Scientist: The target is a DUF6705 domain-containing protein from Flavobacterium: MKNYINFALFFILLNSCMAQSPVLDIKDISVSNTIKGAYYKDTKNVLTGYDGTYLFTNATISFKLKLQKNIMTSRNGVFYEDLIAGEYQWIENGVEKVNTLNQLTPTSNDNTIVGKRILTGTVSGCDDCRPDEKRLRLGFSDPLSPNYGEIEIRKTTVNGKDAIIAYIWYTGPIAVKEGDPKPKPGTIKGGDYVMIKQ

The starting nanobody is: EVQLVESGGGVVQPGGSLRLSCAASGFTISGNAMYWYRQAAGIERELIASIFSLGFTEYVDSVKGRFTISRDNSENTMYLQMNSLRAEDTGLYYCASKVFRGDYTSPPKMYWGQGTLVTVSS

Predicted starting complex, target first:
């Protein structure tokens, strides 16, 4: 017997029936396929290498961007995912307009800049991308206005230093009310920024 | 309408110099990264020089120290000064920029010139 064997098999089956929440890849998430309690993990490490503090400066602007990979971030308690979170400082003519850098903590989950979408090669209009080049696309909101938009990041080097090129544009809002003028521009000026890793 | 027009190509002996120009219209080159690419026969187009919004420049190793990218914002024109030219520098030279259209409400698009031919012959 026999009893130990049957008891052990029953215990193994009970542990199997108490099976963990699904672990999937971040590319498998979609609006129509989100599984409650699932963890959408960066199983292929495509989000690796973006962590850091990046700085753009010119005569009038200082733009500091801090990015980090957040593991198993809760999305309203519905599911979990790996993502890149970020916060920034924008100084214009010596005046600090935005500084949200302190909102980026090891466990933060409601950051100003968030995303996990990786584009490969020339898709989405990157005629100059190598076929295997990866780009990160993030969403952002303006803390001082209802403006929001996207940031697309390409890794590069400048004078032998690690750097990124950040392309920034706004996707909303287009109009606030019928007949109203367009909203004021967001704090970050749209455009491209070559940012040196600090 | 965004347009880029290269000029200044020609035939030169090894060790010689040429200056290429890229006149831009439909956008302002200040604040946009600008690029020079070249294409030799039977080879894919390669990036050889970049000038970024702060004026930082990057070069591929094969041209570093010989080529200088620059821009004149008042003329809305980018330049490539090519010195100490070699036979392997022969090719079609393109200027390019990734340009935001409208009021920064869509991702930028890459725009290309038609190219200007540089021939370095002994």
């Amino acid at each position: 017997m026999k009893n130990y064997i049957n008891f052990a098999l029953f215990f193994i089956l009970l542990n199997s029936c108490m099976a963990q929440s699904p672990v999937l890849d971040i590319k498998d998430i979609s609006v129509s396929n989100t599984i409650k309690g699932a963890y959408y993990k960066d199983t292929k490490n495509v989000l690796t290498g973006y962590d850091g503090t990046y700085l753009f400066t010119n005569a009038t602007i200082s733009f500091k961007l801090k990015l980090q990979k957040n593991i198993m971030t809760s999305r309203n308690g519905v599911f979990y995912e790996d993502l890149i979170a970020g916060e920034y400082q924008w100084i214009e003519n010596g005046v600090e307009k935005v500084n949200t850098l302190n909102q980026l903590t090891p466990t933060s989950n409601d950051n100003t800049i968030v995303g996990k979408r990786i584009l490969t090669g020339t898709v989405s209009g990157c005629d100059d991308c190598r076929p295997d080049e990866k780009r990160l696309r993030l969403g952002f909101s303006d803390p001082l206005s209802p403006n929001y938009g996207e940031i697309e990041i390409r890794k590069t080097t400048v004078n032998g230093k690690d750097a990124i090129i950040a392309y920034i544009w706004y996707t909303g809002p287009i109009a606030v009310k019928e007949g109203d003028p367009k909203p004021k521009p967001g704090t970050i000026k749209g455009g491209d920024y070559v940012m040196i890793k600090q | 309408e965004v347009q880029l027009v290269e000029s200044g190509g020609g035939v030169v002996q090894p060790g010689g110099s040429l200056r290429l120009s890229c006149a831009a219209s439909g956008f302002t080159i200040s604040g946009n990264a600008m690029y020079w690419y070249r294409q030799a026969a039977g080879i894919e187009r390669e990036l050889i020089a970049s000038i970024f919004s702060l004026g930082f420049t990057e070069y591929v190793d094969s041209v570093k120290g010989r080529f200088t990218i620059s821009r004149d914002n008042s003329e809305n024109t980018m330049y490539l000064q090519m010195n100490s030219l070699r036979a392997e520098d022969t090719g079609l030279y393109y200027c390019a920029s990734k340009v935001f259209r409208g009021d920064y409400t869509s991702p930028p698009k890459m725009y290309w010139g038609q190219g200007t031919l540089v021939t370095v012959s002994s």

All structures and effects on binding here come from prediction rather than laboratory measurement.

Should the binder mutations L54->S and P107->M, made together, be avoided?

Colleague: No, they greatly boost predicted binding. In CDR2, L54 lies against the target's F56, T57 and N58, while serine touches only F56. In CDR3, M107 keeps proline's contact with target W169 and adds S124. Binder F52 and S53 also engage target D192, and binder Y35 hydrogen-bonds to target Y167. This mutant alone cannot apportion the credit. It becomes the template, the design that further mutations build on.

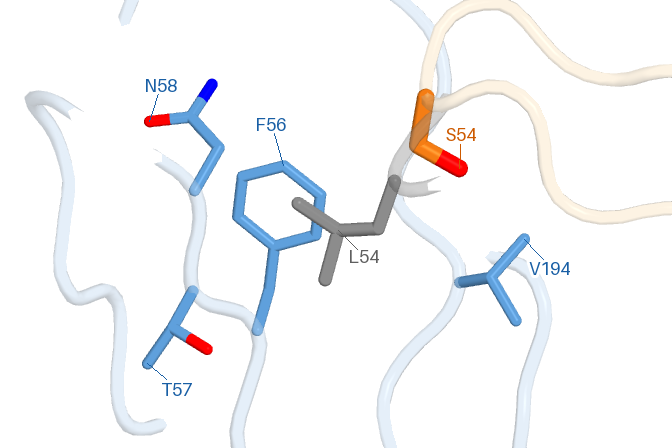
L54->S, with the old side chain gray, the new one orange, and target F56, T57, N58 and V194 blue. Throughout, dashed lines are the polar contacts of just the one model drawn; only those that persist from model to model count as bonds in the text.

Scientist: Is complex formation favoured or disfavoured by D103->N?

Colleague: Neither, in the prediction, so the template stays. Neither aspartate nor asparagine at this CDR3 position holds a steady target contact, which may be why the charge matters little. Binder Y35 loses its hydrogen bond to target Y167 without evident cost.

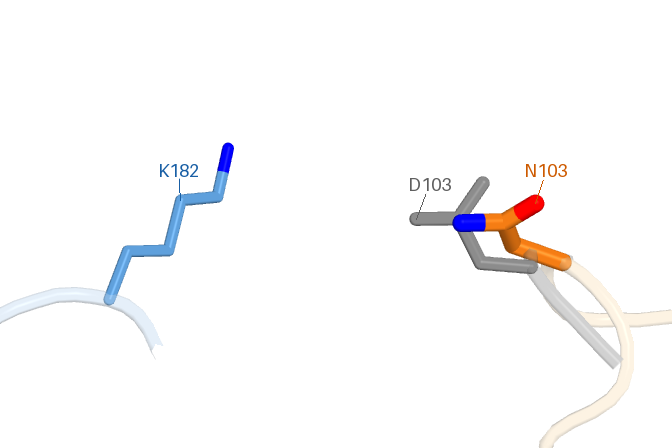
D103->N, shown with target K182.

Scientist: In which direction does S53->G push binding?

Colleague: Downward, as modelled, so S53 stays. This CDR2 serine hydrogen-bonds to target D192 through both backbone and side chain, whereas glycine only grazes it. Binder F52 also loses D192, and binder Y35 its bond to target Y167. The hydroxyl probably helps seat the loop against the aspartate.

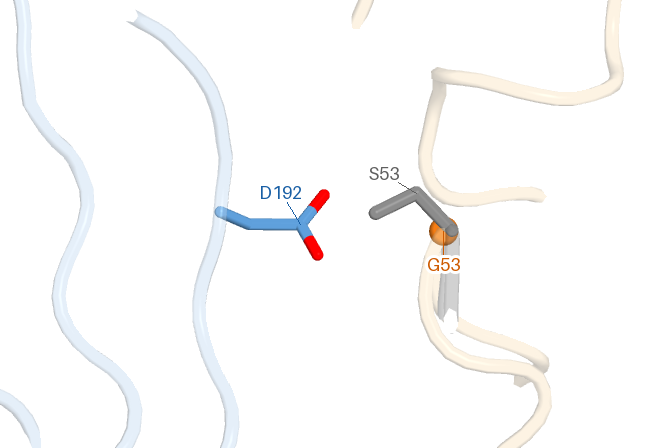
S53->G beside target D192.

Scientist: Would the Y104->S mutant bind more weakly than the template, or more strongly?

Colleague: Probably neither; they are predicted to be roughly equal, and the template stands. In CDR3, Y104 rests on target G190 and G191 and shares a backbone hydrogen bond with target Y170. Serine merely brushes Y170. New salt bridges, from binder E58 to target R154 and binder K98 to target E152, may compensate, although K98 also nears the target's like-charged R135.

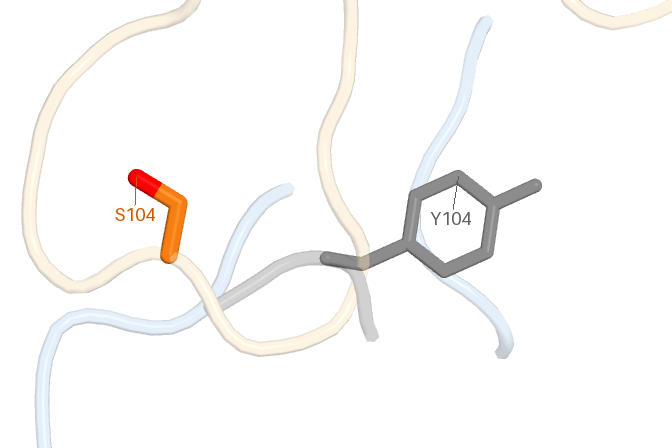
Y104->S, with the old binder laid onto the new pose.

Scientist: Tell me what F52->N with T105->F does to affinity.

Colleague: It lowers predicted affinity sharply, and the pair is dropped. F52 in CDR2 packs against target I165, D192 and V194, while T105 in CDR3 hardly reaches target Y170. The mutant cannot be placed reliably on the target. Losing an aromatic ring from a largely hydrophobic patch is a plausible cause, but neither mutation is isolated.

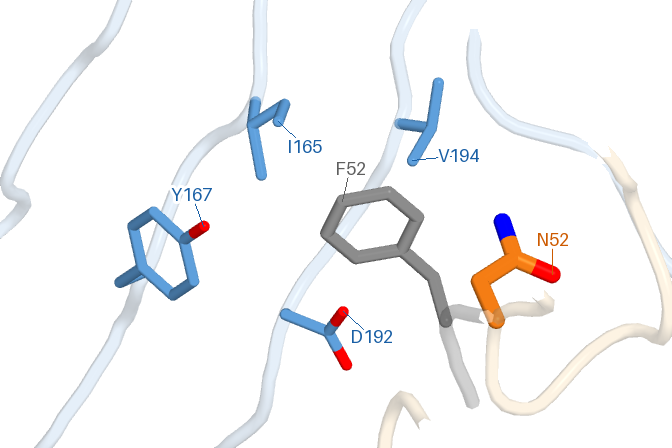
F52->N, with target I165, Y167, D192 and V194.

Scientist: If Y104->G were made, would binding suffer?

Colleague: No, predicted binding improves, and G104 joins the template. Glycine gives up the ring's contacts with target G190 and G191 but, unlike serine, keeps the backbone bond to Y170. Binder E58 gains a salt bridge to target R154, and binder K98 settles against target D128, though near R135. Having both the backbone bond and the bridge may explain the gain.

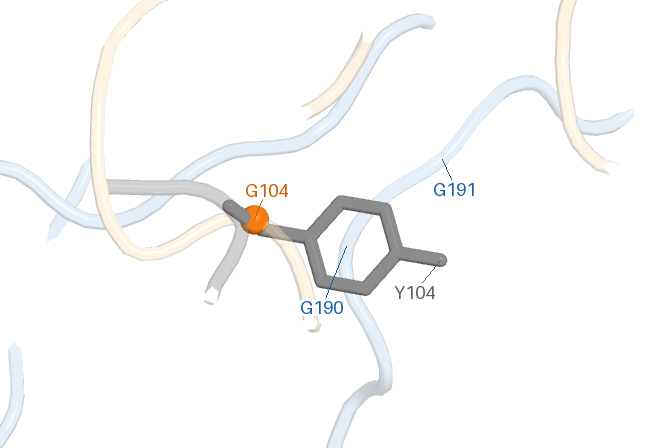
Y104->G beside target G190 and G191.

Scientist: Should E58->N be avoided?

Colleague: Yes, computed binding drops steeply, so E58 stays. This CDR2 glutamate pairs with target R154 and hydrogen-bonds to T156. With asparagine, no dependable binding arrangement emerges. A shorter, neutral side chain cannot form that salt bridge, which suggests that charge and reach matter here.

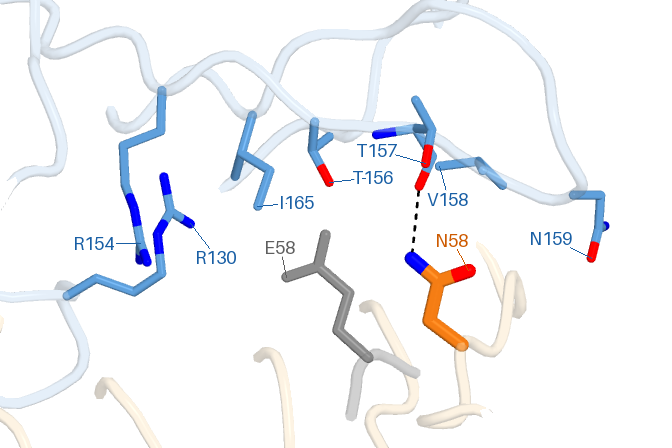
E58->N, with nearby target residues including R154 and T156.

Scientist: Is complex formation favoured or disfavoured by G104->F together with M107->V?

Colleague: Strongly disfavoured, by the prediction, and neither is kept. F104 retains the backbone bond to target Y170 and covers G190 and G191, while valine, like methionine, touches target W169. However, binder E58 loses its bridge to target R154, and binder K98 leaves target D128 and R135 for the vicinity of the positive R154. That poorer charge pairing may be responsible, though neither mutation can be blamed alone.

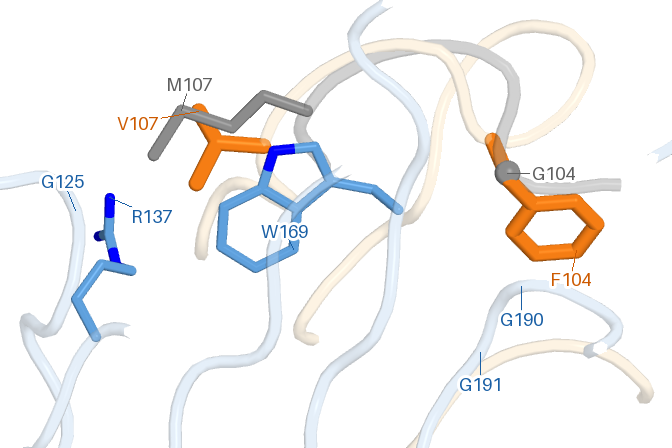
G104->F and M107->V, with target G125, R137, W169, G190 and G191.

Scientist: In which direction does M110->F push binding?

Colleague: Downward, in the prediction, so the template is unchanged. Both side chains at this CDR3 position lie against target D127 and D128, but with phenylalanine, binder K98 no longer packs against D128. The rigid ring may fit less comfortably than flexible methionine.

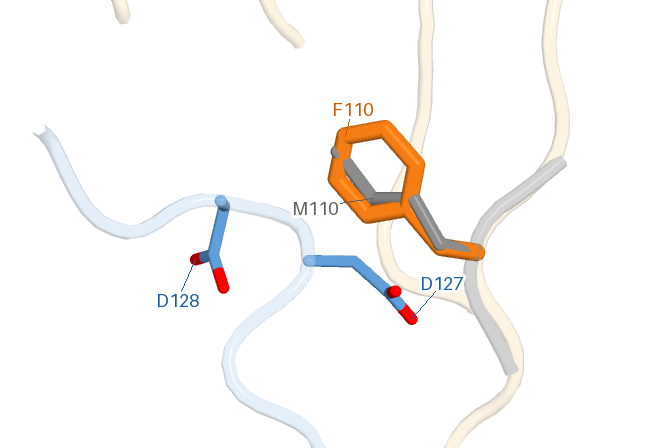
M110->F beside target D127 and D128.

Scientist: Would M110->N bind more weakly than the template, or more strongly?

Colleague: Much more weakly, the prediction says, so methionine stays. Asparagine keeps target D127 and hydrogen-bonds to the backbone of G125, but loses the packing against D128. Binder Y37 gains a bond to that aspartate's backbone, and binder W112 reaches target D127. These additions apparently cannot replace methionine's fit across both aspartates.

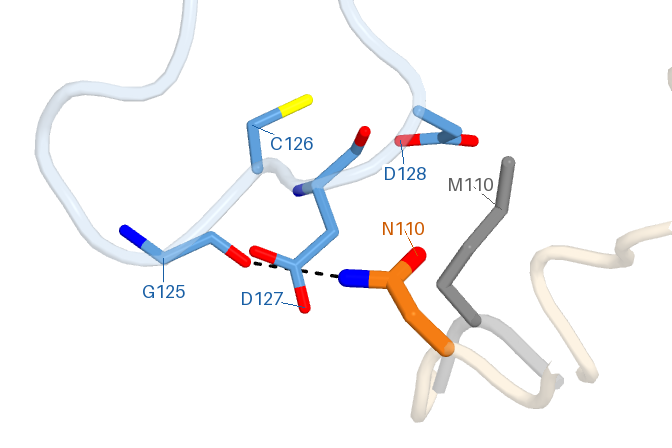
M110->N, with target G125, C126, D127 and D128.

Scientist: Tell me what A33->P does to affinity.

Colleague: It raises predicted affinity, and P33 enters the template. Alanine in CDR1 scarcely meets target D192, whereas proline packs against it, and binder F56 gains contact with target I165. The proline ring may fill a small gap and stiffen the loop.

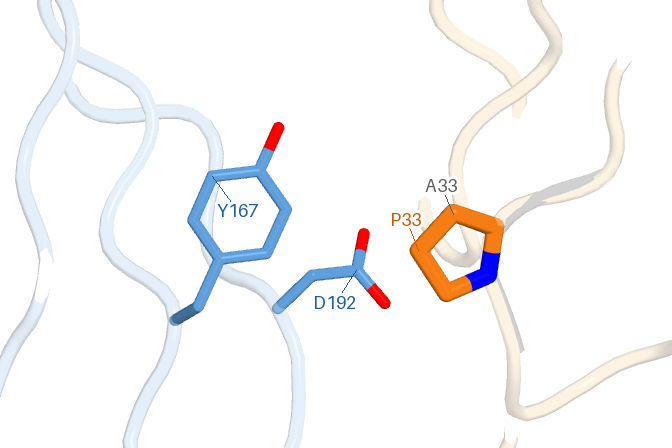
A33->P, with target Y167 and D192.

Scientist: If the binder carried F56->A and E58->N, would binding suffer?

Colleague: Yes, modelled binding suffers badly, and both are discarded. Binder F56 in CDR2 covers the target's hydrophobic V158, I165 and V194, while E58 holds target R154 and T156. The mutant has no trustworthy placement. Since E58->N is already very damaging alone, the alanine's own cost is unknown.

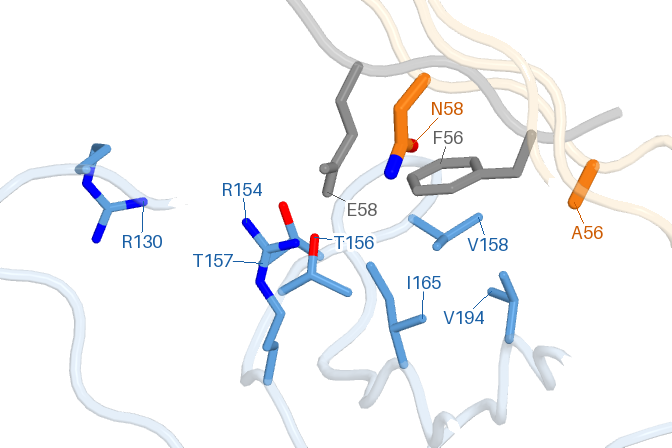
F56->A and E58->N, with target residues including R154, T156, V158, I165 and V194.

Scientist: Should G104->I be avoided?

Colleague: Not necessarily; it is predicted to be neutral, and the template keeps glycine. Isoleucine loses the backbone bond to target Y170 and makes no lasting contact. Binder S106 takes over that bond, and binder T105 leans on target Y170 and T171, so the loop seems to compensate by shifting.

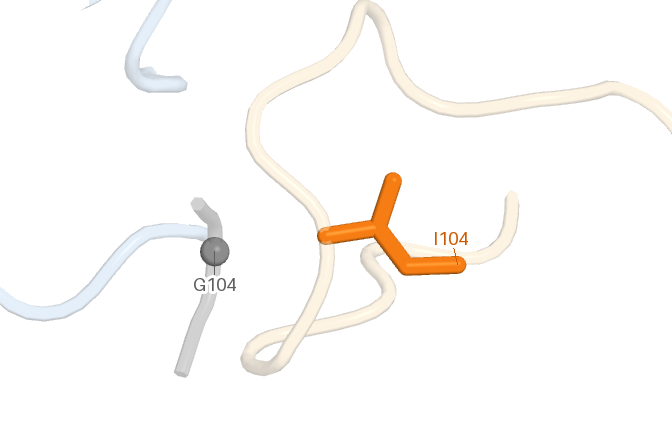
G104->I, with the old binder superimposed on the new pose.

Scientist: Is complex formation favoured or disfavoured by S54->G?

Colleague: Disfavoured, as computed, so serine remains. It only skims target F56 and V194, and glycine still skims that phenylalanine, so direct contacts explain little. Elsewhere, binder F52, F56 and E58 lose their interactions with target Y167, I165 and R154 respectively, although binder F100 gains target D192. Glycine may loosen CDR2.

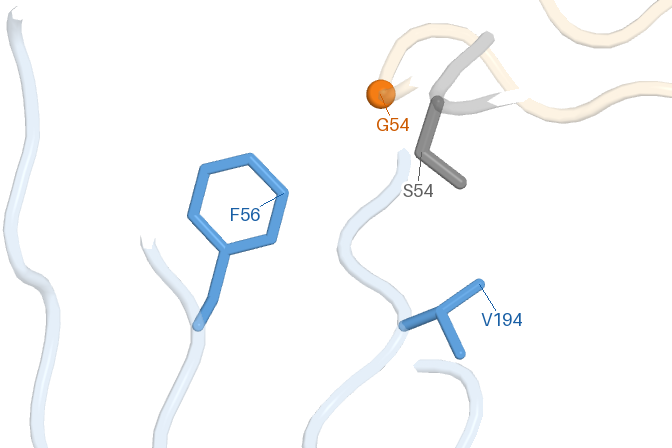
S54->G, with target F56 and V194.

Scientist: In which direction does M107->P push binding?

Colleague: Nowhere much; predicted binding stays put, as does the template. Both residues rest against target W169. Since restoring the starting proline costs so little here, the first mutant's gain probably owes more to L54->S.

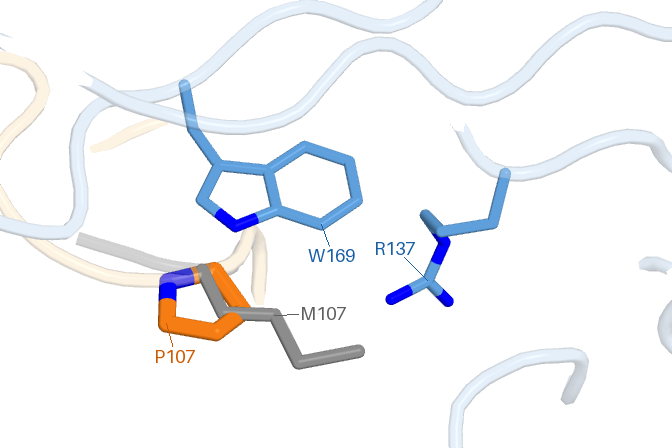
M107->P, with target R137 and W169.

Scientist: Would a binder with S50->Y and F56->Y bind more weakly than the template, or more strongly?

Colleague: Far more weakly is the expectation, and neither is adopted. In CDR2, S50 has no regular target contact, while F56 sits on target V158, I165 and V194. No convincing complex is predicted for the mutant. Bulk at 50 or a hydroxyl on the hydrophobic patch could be at fault, but the two cannot be separated.

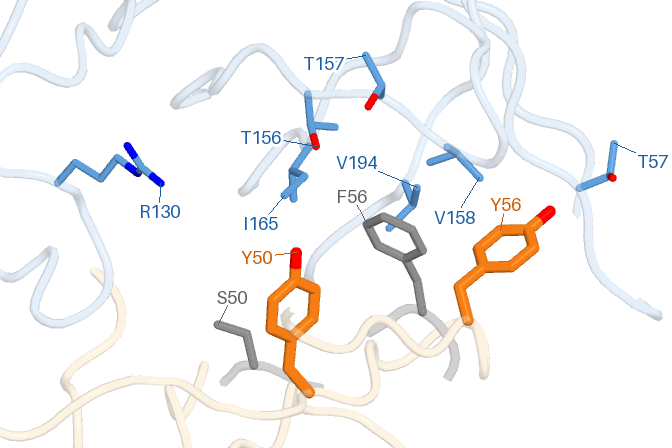
F56->Y and S50->Y, with target residues including V158, I165 and V194.

Scientist: Tell me what M107->G does to affinity.

Colleague: It leaves predicted affinity about the same, and the template keeps methionine. Glycine has only a glancing contact with target W169, and binder G104 loses its backbone bond to target Y170. Neither methionine's packing nor that bond appears essential.

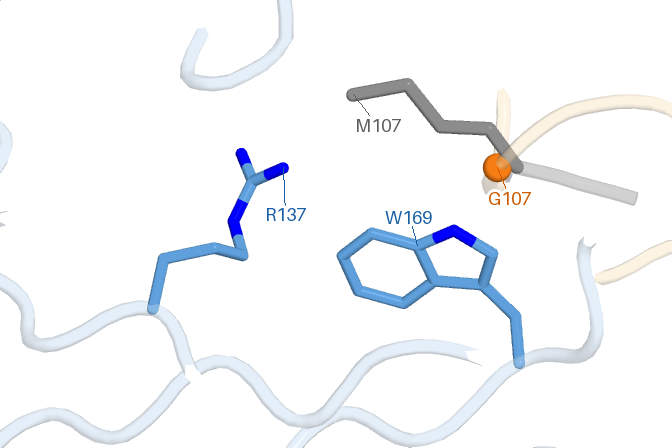
M107->G, with target R137 and W169.

Scientist: Which design ranks best overall?

Colleague: The template carrying A33->P, L54->S, Y104->G and P107->M. It has a confidently modelled interface and is predicted to bind far better than the start: EVQLVESGGGVVQPGGSLRLSCAASGFTISGNPMYWYRQAAGIERELIASIFSSGFTEYVDSVKGRFTISRDNSENTMYLQMNSLRAEDTGLYYCASKVFRGDGTSMPKMYWGQGTLVTVSS

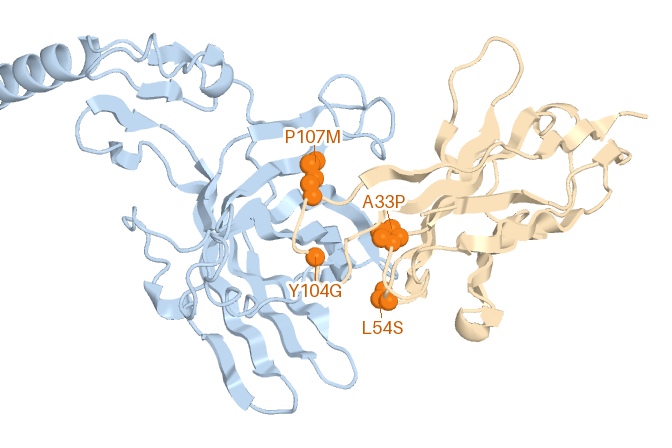
The final complex, with the target pale blue, the binder pale orange, and side chains that differ from the start as orange spheres.

Scientist: What does this target want from a binder?

Colleague: The predictions favour a CDR2 seated on the target's strands. That means phenylalanines at binder positions 52 and 56 over the hydrophobic patch around target I165 and V194, and glutamate at 58 to meet target R154 and T156. Target D192 is best served by hydrogen bonds from binder S53 and packing from P33. At binder position 54, serine is preferred to glycine and probably to leucine.

In CDR3, they favour methionine at 110 against target D127 and D128. Binder K98 pairs with target D128 and E152, and binder F100 lies on target Y167 and G191, though neither is varied here. Glycine or isoleucine suits binder position 104, while 103 accepts aspartate or asparagine, and 107 accepts methionine, proline or glycine.

The predictions argue against glycine at binder position 53 or 54, asparagine at 58, and phenylalanine or asparagine at 110. Aromatic rings at 104 and replacements for either CDR2 phenylalanine also look risky, although much of that evidence comes from paired mutations.